Scientist: The target is a PD(D/E)XK endonuclease domain-containing protein from Natrialbaceae.

Target sequence: MSSGESTNEKGERNEREAANILGRVYGKGNVDKVDAYSNTDPLGFIDVLAAKDPWPVRFVQVKTNRFPPKQQLEYAATADKFDESVCPEVWVRVDREGWRFYEFVGEPGEWHCYLEMDTCDYEATVEAFREAVGFYGGGT

Starting nanobody, numbered sequentially along the chain: QVQLQESGGGLVQAGGSLRLSCVASGRDFDVKSVVWFRQAPGKERKFVAAIIVSRSIYAESVKGRFTISRDNAKNTVHLQMNSLKPEDTAVYYCHSWNSKTDQSYWGKGTQVTVSS

Here is the predicted structure of the unmutated complex.
Amino acid sequence: MSSGESTNEKGERNEREAANILGRVYGKGNVDKVDAYSNTDPLGFIDVLAAKDPWPVRFVQVKTNRFPPKQQLEYAATADKFDESVCPEVWVRVDREGWRFYEFVGEPGEWHCYLEMDTCDYEATVEAFREAVGFYGGGT
Amino acid sequence: QVQLQESGGGLVQAGGSLRLSCVASGRDFDVKSVVWFRQAPGKERKFVAAIIVSRSIYAESVKGRFTISRDNAKNTVHLQMNSLKPEDTAVYYCHSWNSKTDQSYWGKGTQVTVSS
Repeated sequence: MSSGESTNEKGERNEREAANILGRVYGKGNVDKVDAYSNTDPLGFIDVLAAKDPWPVRFVQVKTNRFPPKQQLEYAATADKFDESVCPEVWVRVDREGWRFYEFVGEPGEWHCYLEMDTCDYEATVEAFREAVGFYGGGT
Repeated sequence: QVQLQESGGGLVQAGGSLRLSCVASGRDFDVKSVVWFRQAPGKERKFVAAIIVSRSIYAESVKGRFTISRDNAKNTVHLQMNSLKPEDTAVYYCHSWNSKTDQSYWGKGTQVTVSS
């Protein structure tokens, strides 16, 4: 990141990186990146989704630098509407530090950080994410 | 700008059914996933249903009433909407992303209006 990159450009780069991380673990064909659309509402919960049988579908909202308490509550209300076949998550890309990965833990306003990187290295992040999510749900 | 085309919307009485279709244009465009969203007037866009490869996913508010399916021969995804309620009134959009080209495709939307 540099001082010359716009907020929109950084957000798009971070969404692309999130999709690439998911693609490395789930397979590229099993990922869908939902880009901003010129006439869409300002808030969708899903920036990137990934699905590979028999795992639950992972819905990821991408944030840059911050995930403040007010947003945590707002996103929890949306996440609480999904059933157990969907894993709502928030991935926060923190400048010069790396990714923080949050999962919804079943109550409004409650997000658990299950992986916190201390590096921006892409390959290290992919491997850490692969290890963190493993094949818990059905590793067939 | 239109690279996906929704159809099948309309006006229907509560309890009725509609079947939406999302057709990808372009001979070589292969739709691997389709996500349906809807947007009611004055509200934010909401997830409705998705089909990714063979997996179907539904928002809680539509589970048991809506069914998403793919017709690979026609490169078409359908959203069968049964037991419609006034709160299902919205513009419905389909979306797909091509990871090879990093391009997103949105339809223009199709209006569904459910009267009581």

Colleague: Every structure and binding effect discussed here is computed rather than measured.

Scientist: What does Asp102His do in the binder's CDR3?

Colleague: Asp102 lies against target Arg16 and forms salt bridges with it and target Lys33. The mutant comes out behind the starting design in the prediction. It has no reliable pose, probably because a mostly neutral histidine cannot replace that negative charge.

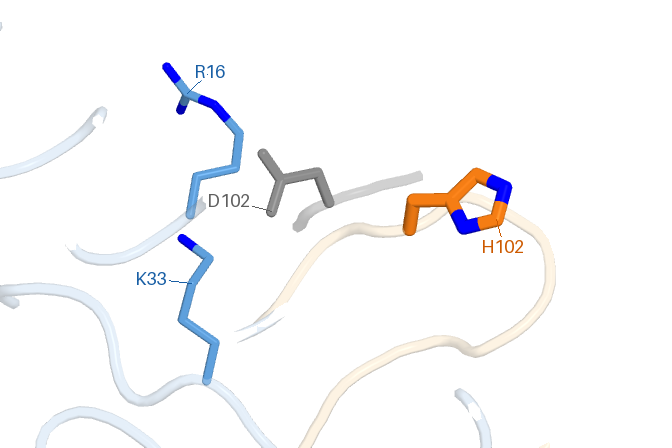
Asp102His is overlaid on the earlier pose, with the old side chain gray, the new one orange, and target Arg16 and Lys33 blue. The close-ups each come from a single predicted structure, whose polar contacts are dashed; only those that persist from model to model count as bonds in the text.

Scientist: What about Ile57Leu in CDR2?

Colleague: Ile57 rests on target Val57 and Phe59. Predicted affinity is lower with leucine, and the binder's placement becomes uncertain. Both residues are hydrophobic, so this patch may prefer isoleucine's branching near the backbone.

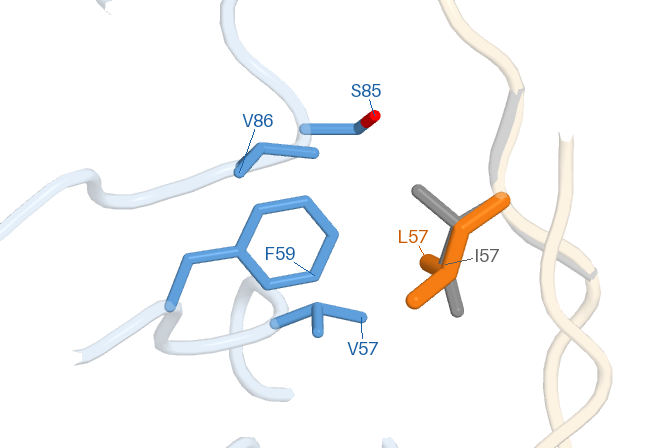
Ile57Leu is overlaid on the earlier pose beside target Val57 and Phe59.

Scientist: And Ser104Arg in CDR3?

Colleague: Ser104 touches target Asp35 and hydrogen-bonds to its backbone. The calculation disfavors arginine and yields no dependable pose. Despite the nearby negative charge, a long side chain may not fit here.

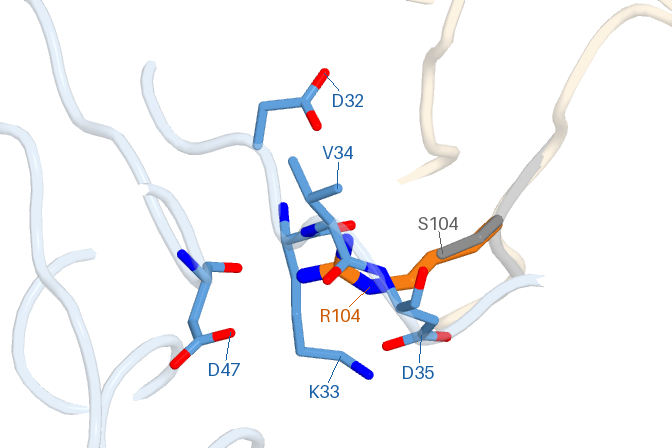
Ser104Arg is superimposed on the earlier pose near target Asp32, Asp35 and Asp47.

Scientist: How does Ser99Thr fare in the same loop?

Colleague: Ser99 only grazes target Lys28. The modelled interaction gets weaker, and the pose is uncertain. So marginal a contact does not explain the result.

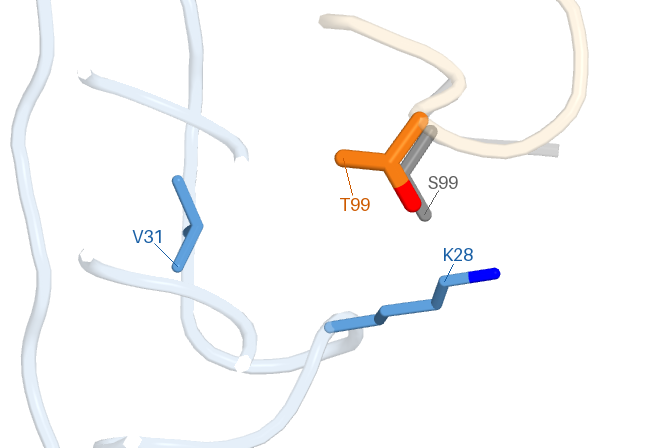
Ser99Thr is placed on the earlier pose beside target Lys28 and Val31.

Scientist: What happens with Asp102Gly?

Colleague: This replaces the aspartate paired with target Arg16 and Lys33. Predicted affinity is lower, with no trustworthy placement. Glycine offers those residues no charge and may also loosen the loop.

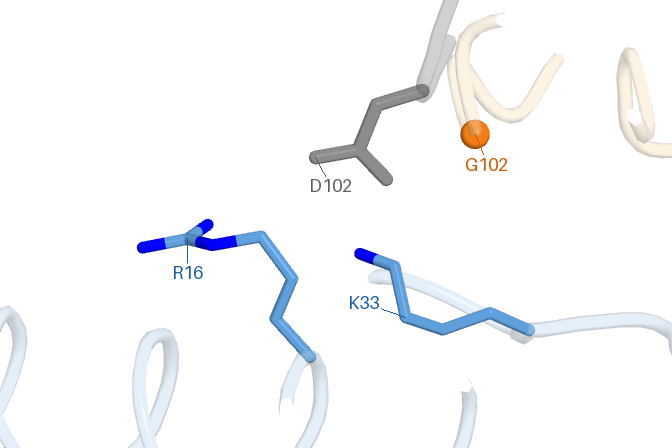
Asp102Gly is overlaid on the earlier pose with target Arg16 and Lys33.

Scientist: And Asp102Gln?

Colleague: The same salt bridges to target Arg16 and Lys33 are involved. This mutant also falls behind in the prediction and lacks a reliable pose. Glutamine can hydrogen-bond but is neutral, so missing charge is the likeliest common cause for all three replacements.

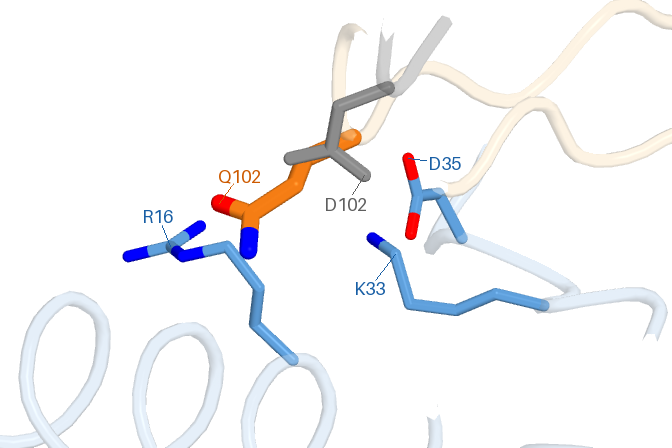
Asp102Gln is superimposed on the earlier pose near target Arg16, Lys33 and Asp35.

Scientist: What does Ser33His do in CDR1?

Colleague: Ser33 sits against target Asp32 and hydrogen-bonds to it. Histidine is disfavored by the calculation, so the starting design remains the running best. No clear pose emerges, perhaps because the ring is too bulky to stand in for a hydroxyl.

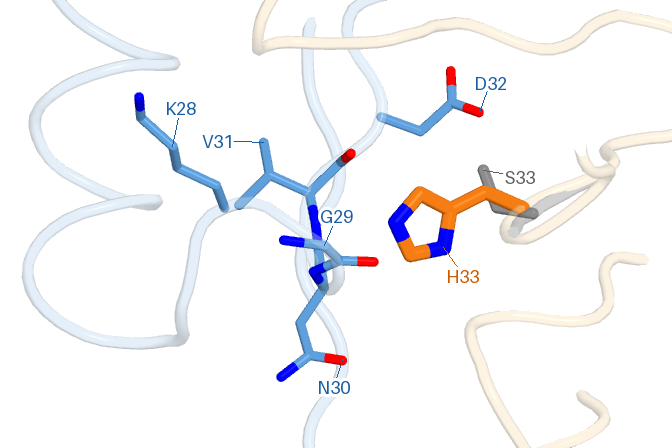
Ser33His is placed on the earlier pose beside target Asn30, Val31 and Asp32.

Scientist: How about Ile52Leu in CDR2?

Colleague: Ile52 contacts target Asn30, Leu49 and Ala51. The modelled interaction gets much stronger, and this mutant becomes the running best. Leucine keeps those partners, while neighboring binder Val53 gains packing and a backbone-to-backbone hydrogen bond with target Gly29, plus a backbone hydrogen bond to target Asn30. Binder Phe47 loses contact with target Ile46. Moving the side chain's branch outward may let CDR2 settle closer to the target loop.

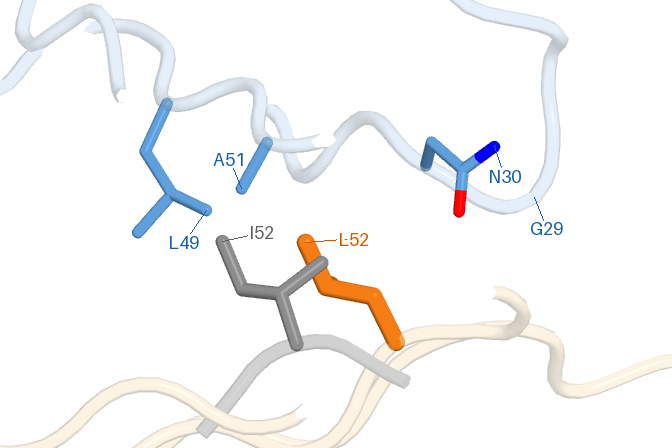
Ile52Leu is shown with target Gly29, Asn30, Leu49 and Ala51.

Scientist: With Leu52 carried forward, what does Ser33Ile do?

Colleague: Ser33 still hydrogen-bonds to target Asp32. Predicted affinity is far lower, and the pose is unreliable. Isoleucine's side chain cannot make that bond, and together with the histidine result this suggests a need for something small and polar.

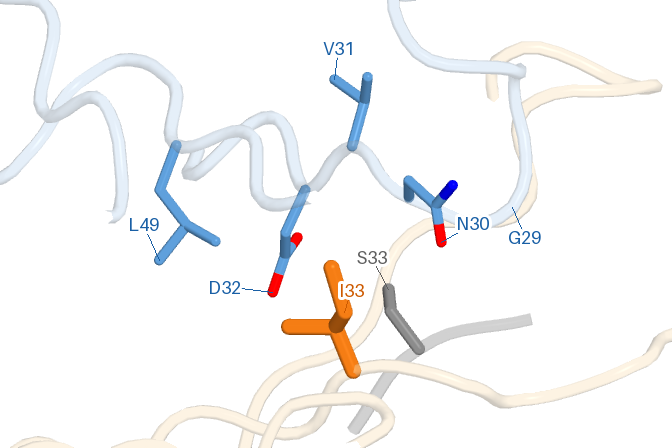
Ser33Ile is shown near target Asn30, Asp32 and Leu49.

Scientist: What about Trp97Asp in CDR3?

Colleague: Trp97 spreads across target Ala19, Val31, Asp32 and Lys33. The mutant comes out far behind in the prediction, without a dependable placement. Aspartate probably leaves much of that surface uncovered while bringing a like charge near target Asp32.

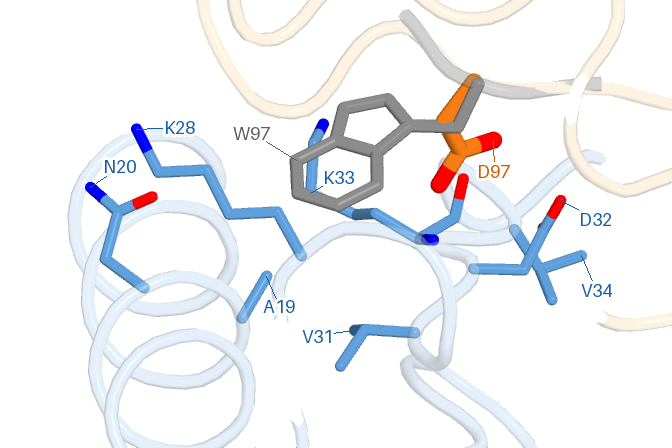
Trp97Asp is overlaid on the earlier pose with target Ala19, Val31, Asp32 and Lys33.

Scientist: And Ser54Asp in CDR2?

Colleague: In the running best, Ser54 hydrogen-bonds to target Asn30 through both backbone and side chain. The modelled interaction gets weaker. Yet aspartate keeps those bonds and adds packing against target Asn30 and Lys52, while binder Ile57 picks up target Phe59. The contacts don't explain the loss, though stripping water from a charged group may carry a cost.

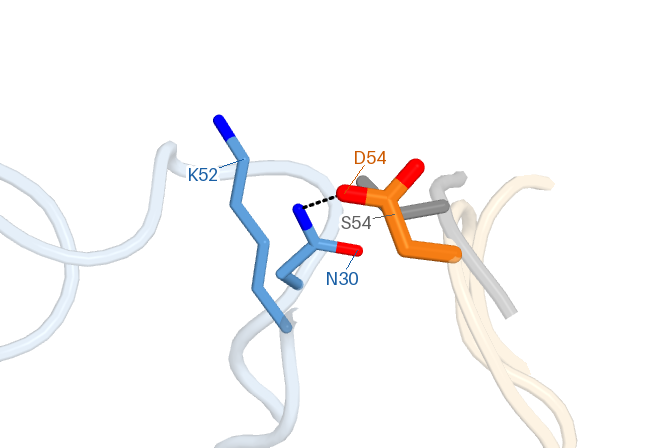
Ser54Asp is shown beside target Asn30 and Lys52.

Scientist: What does Arg55Phe do next door?

Colleague: Arg55 lies along target Ala51 and Lys52 and forms a salt bridge with target Asp53. The calculation strongly disfavors phenylalanine and leaves the pose uncertain. A ring can pack but cannot pair with an acid, so the lost charge probably matters.

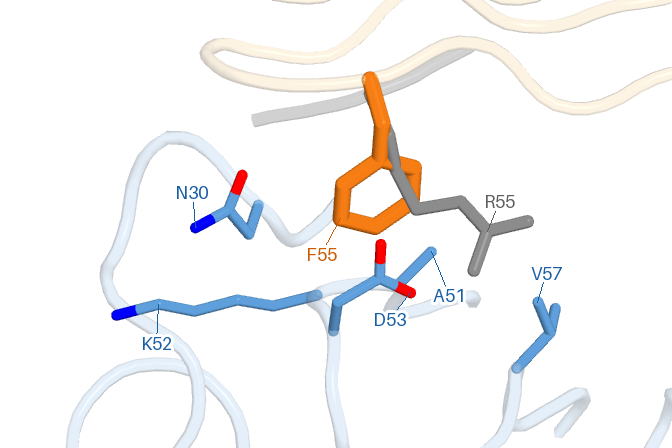
Arg55Phe is superimposed on the earlier pose near target Ala51, Lys52 and Asp53.

Scientist: How does Val35Lys fare in CDR1?

Colleague: Val35 nestles against target Asp32 and Leu49. Predicted affinity is much lower, and no reliable arrangement emerges. Lysine could in principle pair with the aspartate, but it is probably too long and polar for the space beside the leucine.

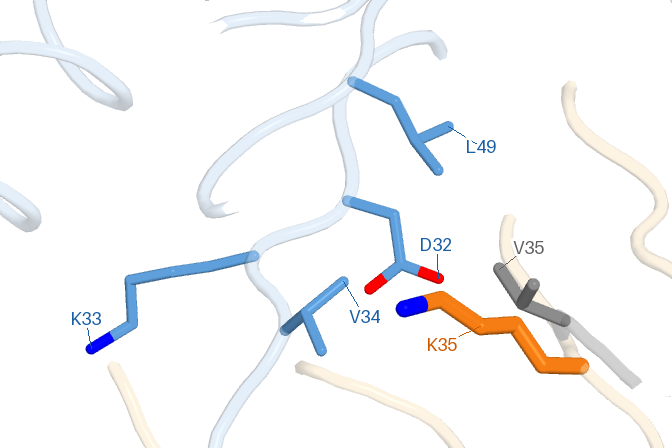
Val35Lys is shown with target Asp32, Lys33, Val34 and Leu49.

Scientist: What about Lys32Asn in that loop?

Colleague: Lys32 just brushes target Gly29. This mutant comes out ahead in the prediction and becomes the running best. Asparagine packs against that glycine. In the binder's framework, Arg45 gains a salt bridge with target Asp41, and Phe47 gains contact with target Ile46 and Leu49. A shorter, neutral side chain may fit the target loop better and let the whole binder seat more closely.

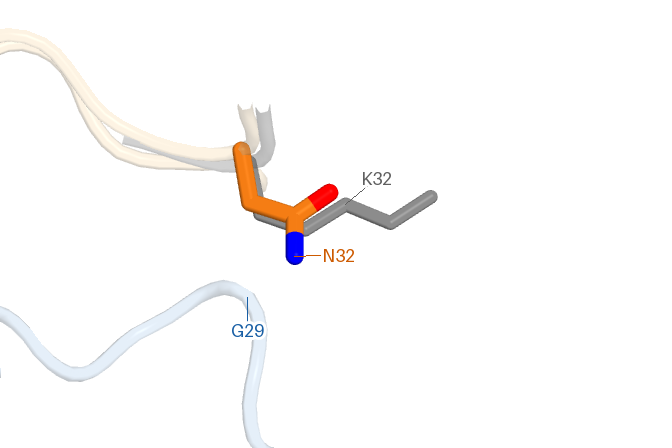
Lys32Asn is shown beside target Gly29.

Scientist: With Asn32 and Leu52 both in place, what does Trp97Asp do?

Colleague: Trp97 still covers target Ala19, Val31, Asp32 and Lys33. The modelled interaction gets much weaker. The pose shifts, and the new aspartate forms a salt bridge with target Arg16, touching target Asp32 and Lys33 and making backbone-mediated hydrogen bonds with them. Meanwhile binder Arg45 loses its salt bridge to target Asp41, binder Phe47 leaves target Leu49, and binder Val53 loses its hydrogen bond to target Asn30. The new polar contacts apparently cannot make up for the broad ring.

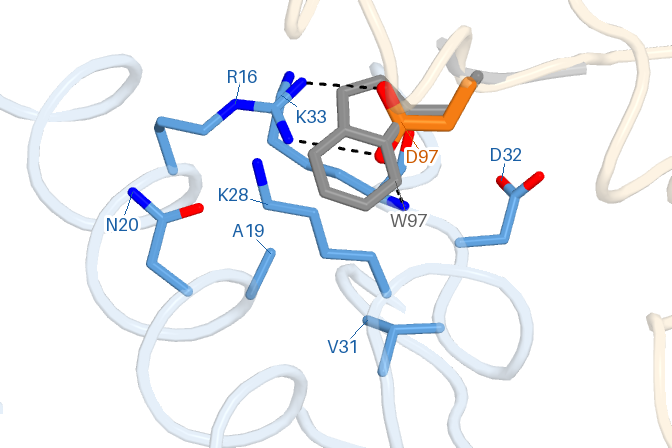
Trp97Asp is shown with target Arg16, Ala19, Val31, Asp32 and Lys33.

Scientist: Which design is best overall?

Colleague: The one carrying Lys32Asn and Ile52Leu, which has a confidently modelled interface and comes out far ahead of the start in the prediction.

Its sequence is: QVQLQESGGGLVQAGGSLRLSCVASGRDFDVNSVVWFRQAPGKERKFVAAILVSRSIYAESVKGRFTISRDNAKNTVHLQMNSLKPEDTAVYYCHSWNSKTDQSYWGKGTQVTVSS

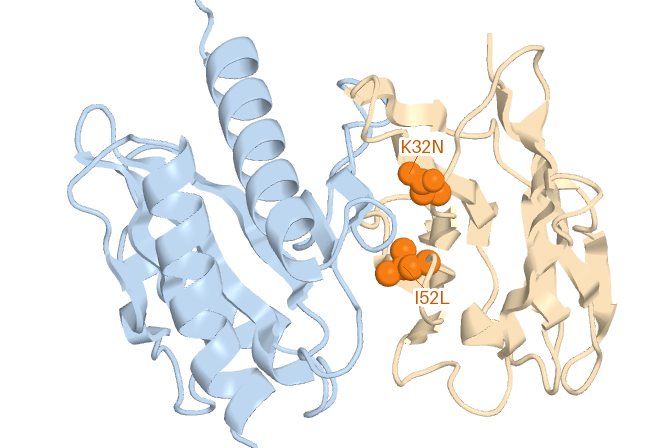
The final complex shows the target in pale blue and the binder in pale orange, with the Lys32Asn and Ile52Leu side chains as orange spheres.

Scientist: So what does this target want from a binder?

Colleague: The predictions favor closely fitted hydrophobic side chains: binder Trp97 across target Ala19 and Val31, binder Val35 and Leu52 against target Leu49, and binder Ile57 on target Val57 and Phe59. Shape seems to matter, since leucine is favored over isoleucine at position 52 but disfavored at 57. The framework's Phe37, Phe47 and Trp106 add packing, and its Arg45 and Lys63 add salt bridges, though no mutant tests them.

They also favor complementary charges, with binder Asp102 facing target Arg16 and Lys33, and binder Arg55 facing target Asp53. Compact, neutral, polar residues suit the other tested binder positions: asparagine at 32 and serine at 33, 54, 99 and 104. The predictions argue against enlarging those serines, neutralizing position 55 or 102, or replacing Val35 or Trp97 with a charged residue.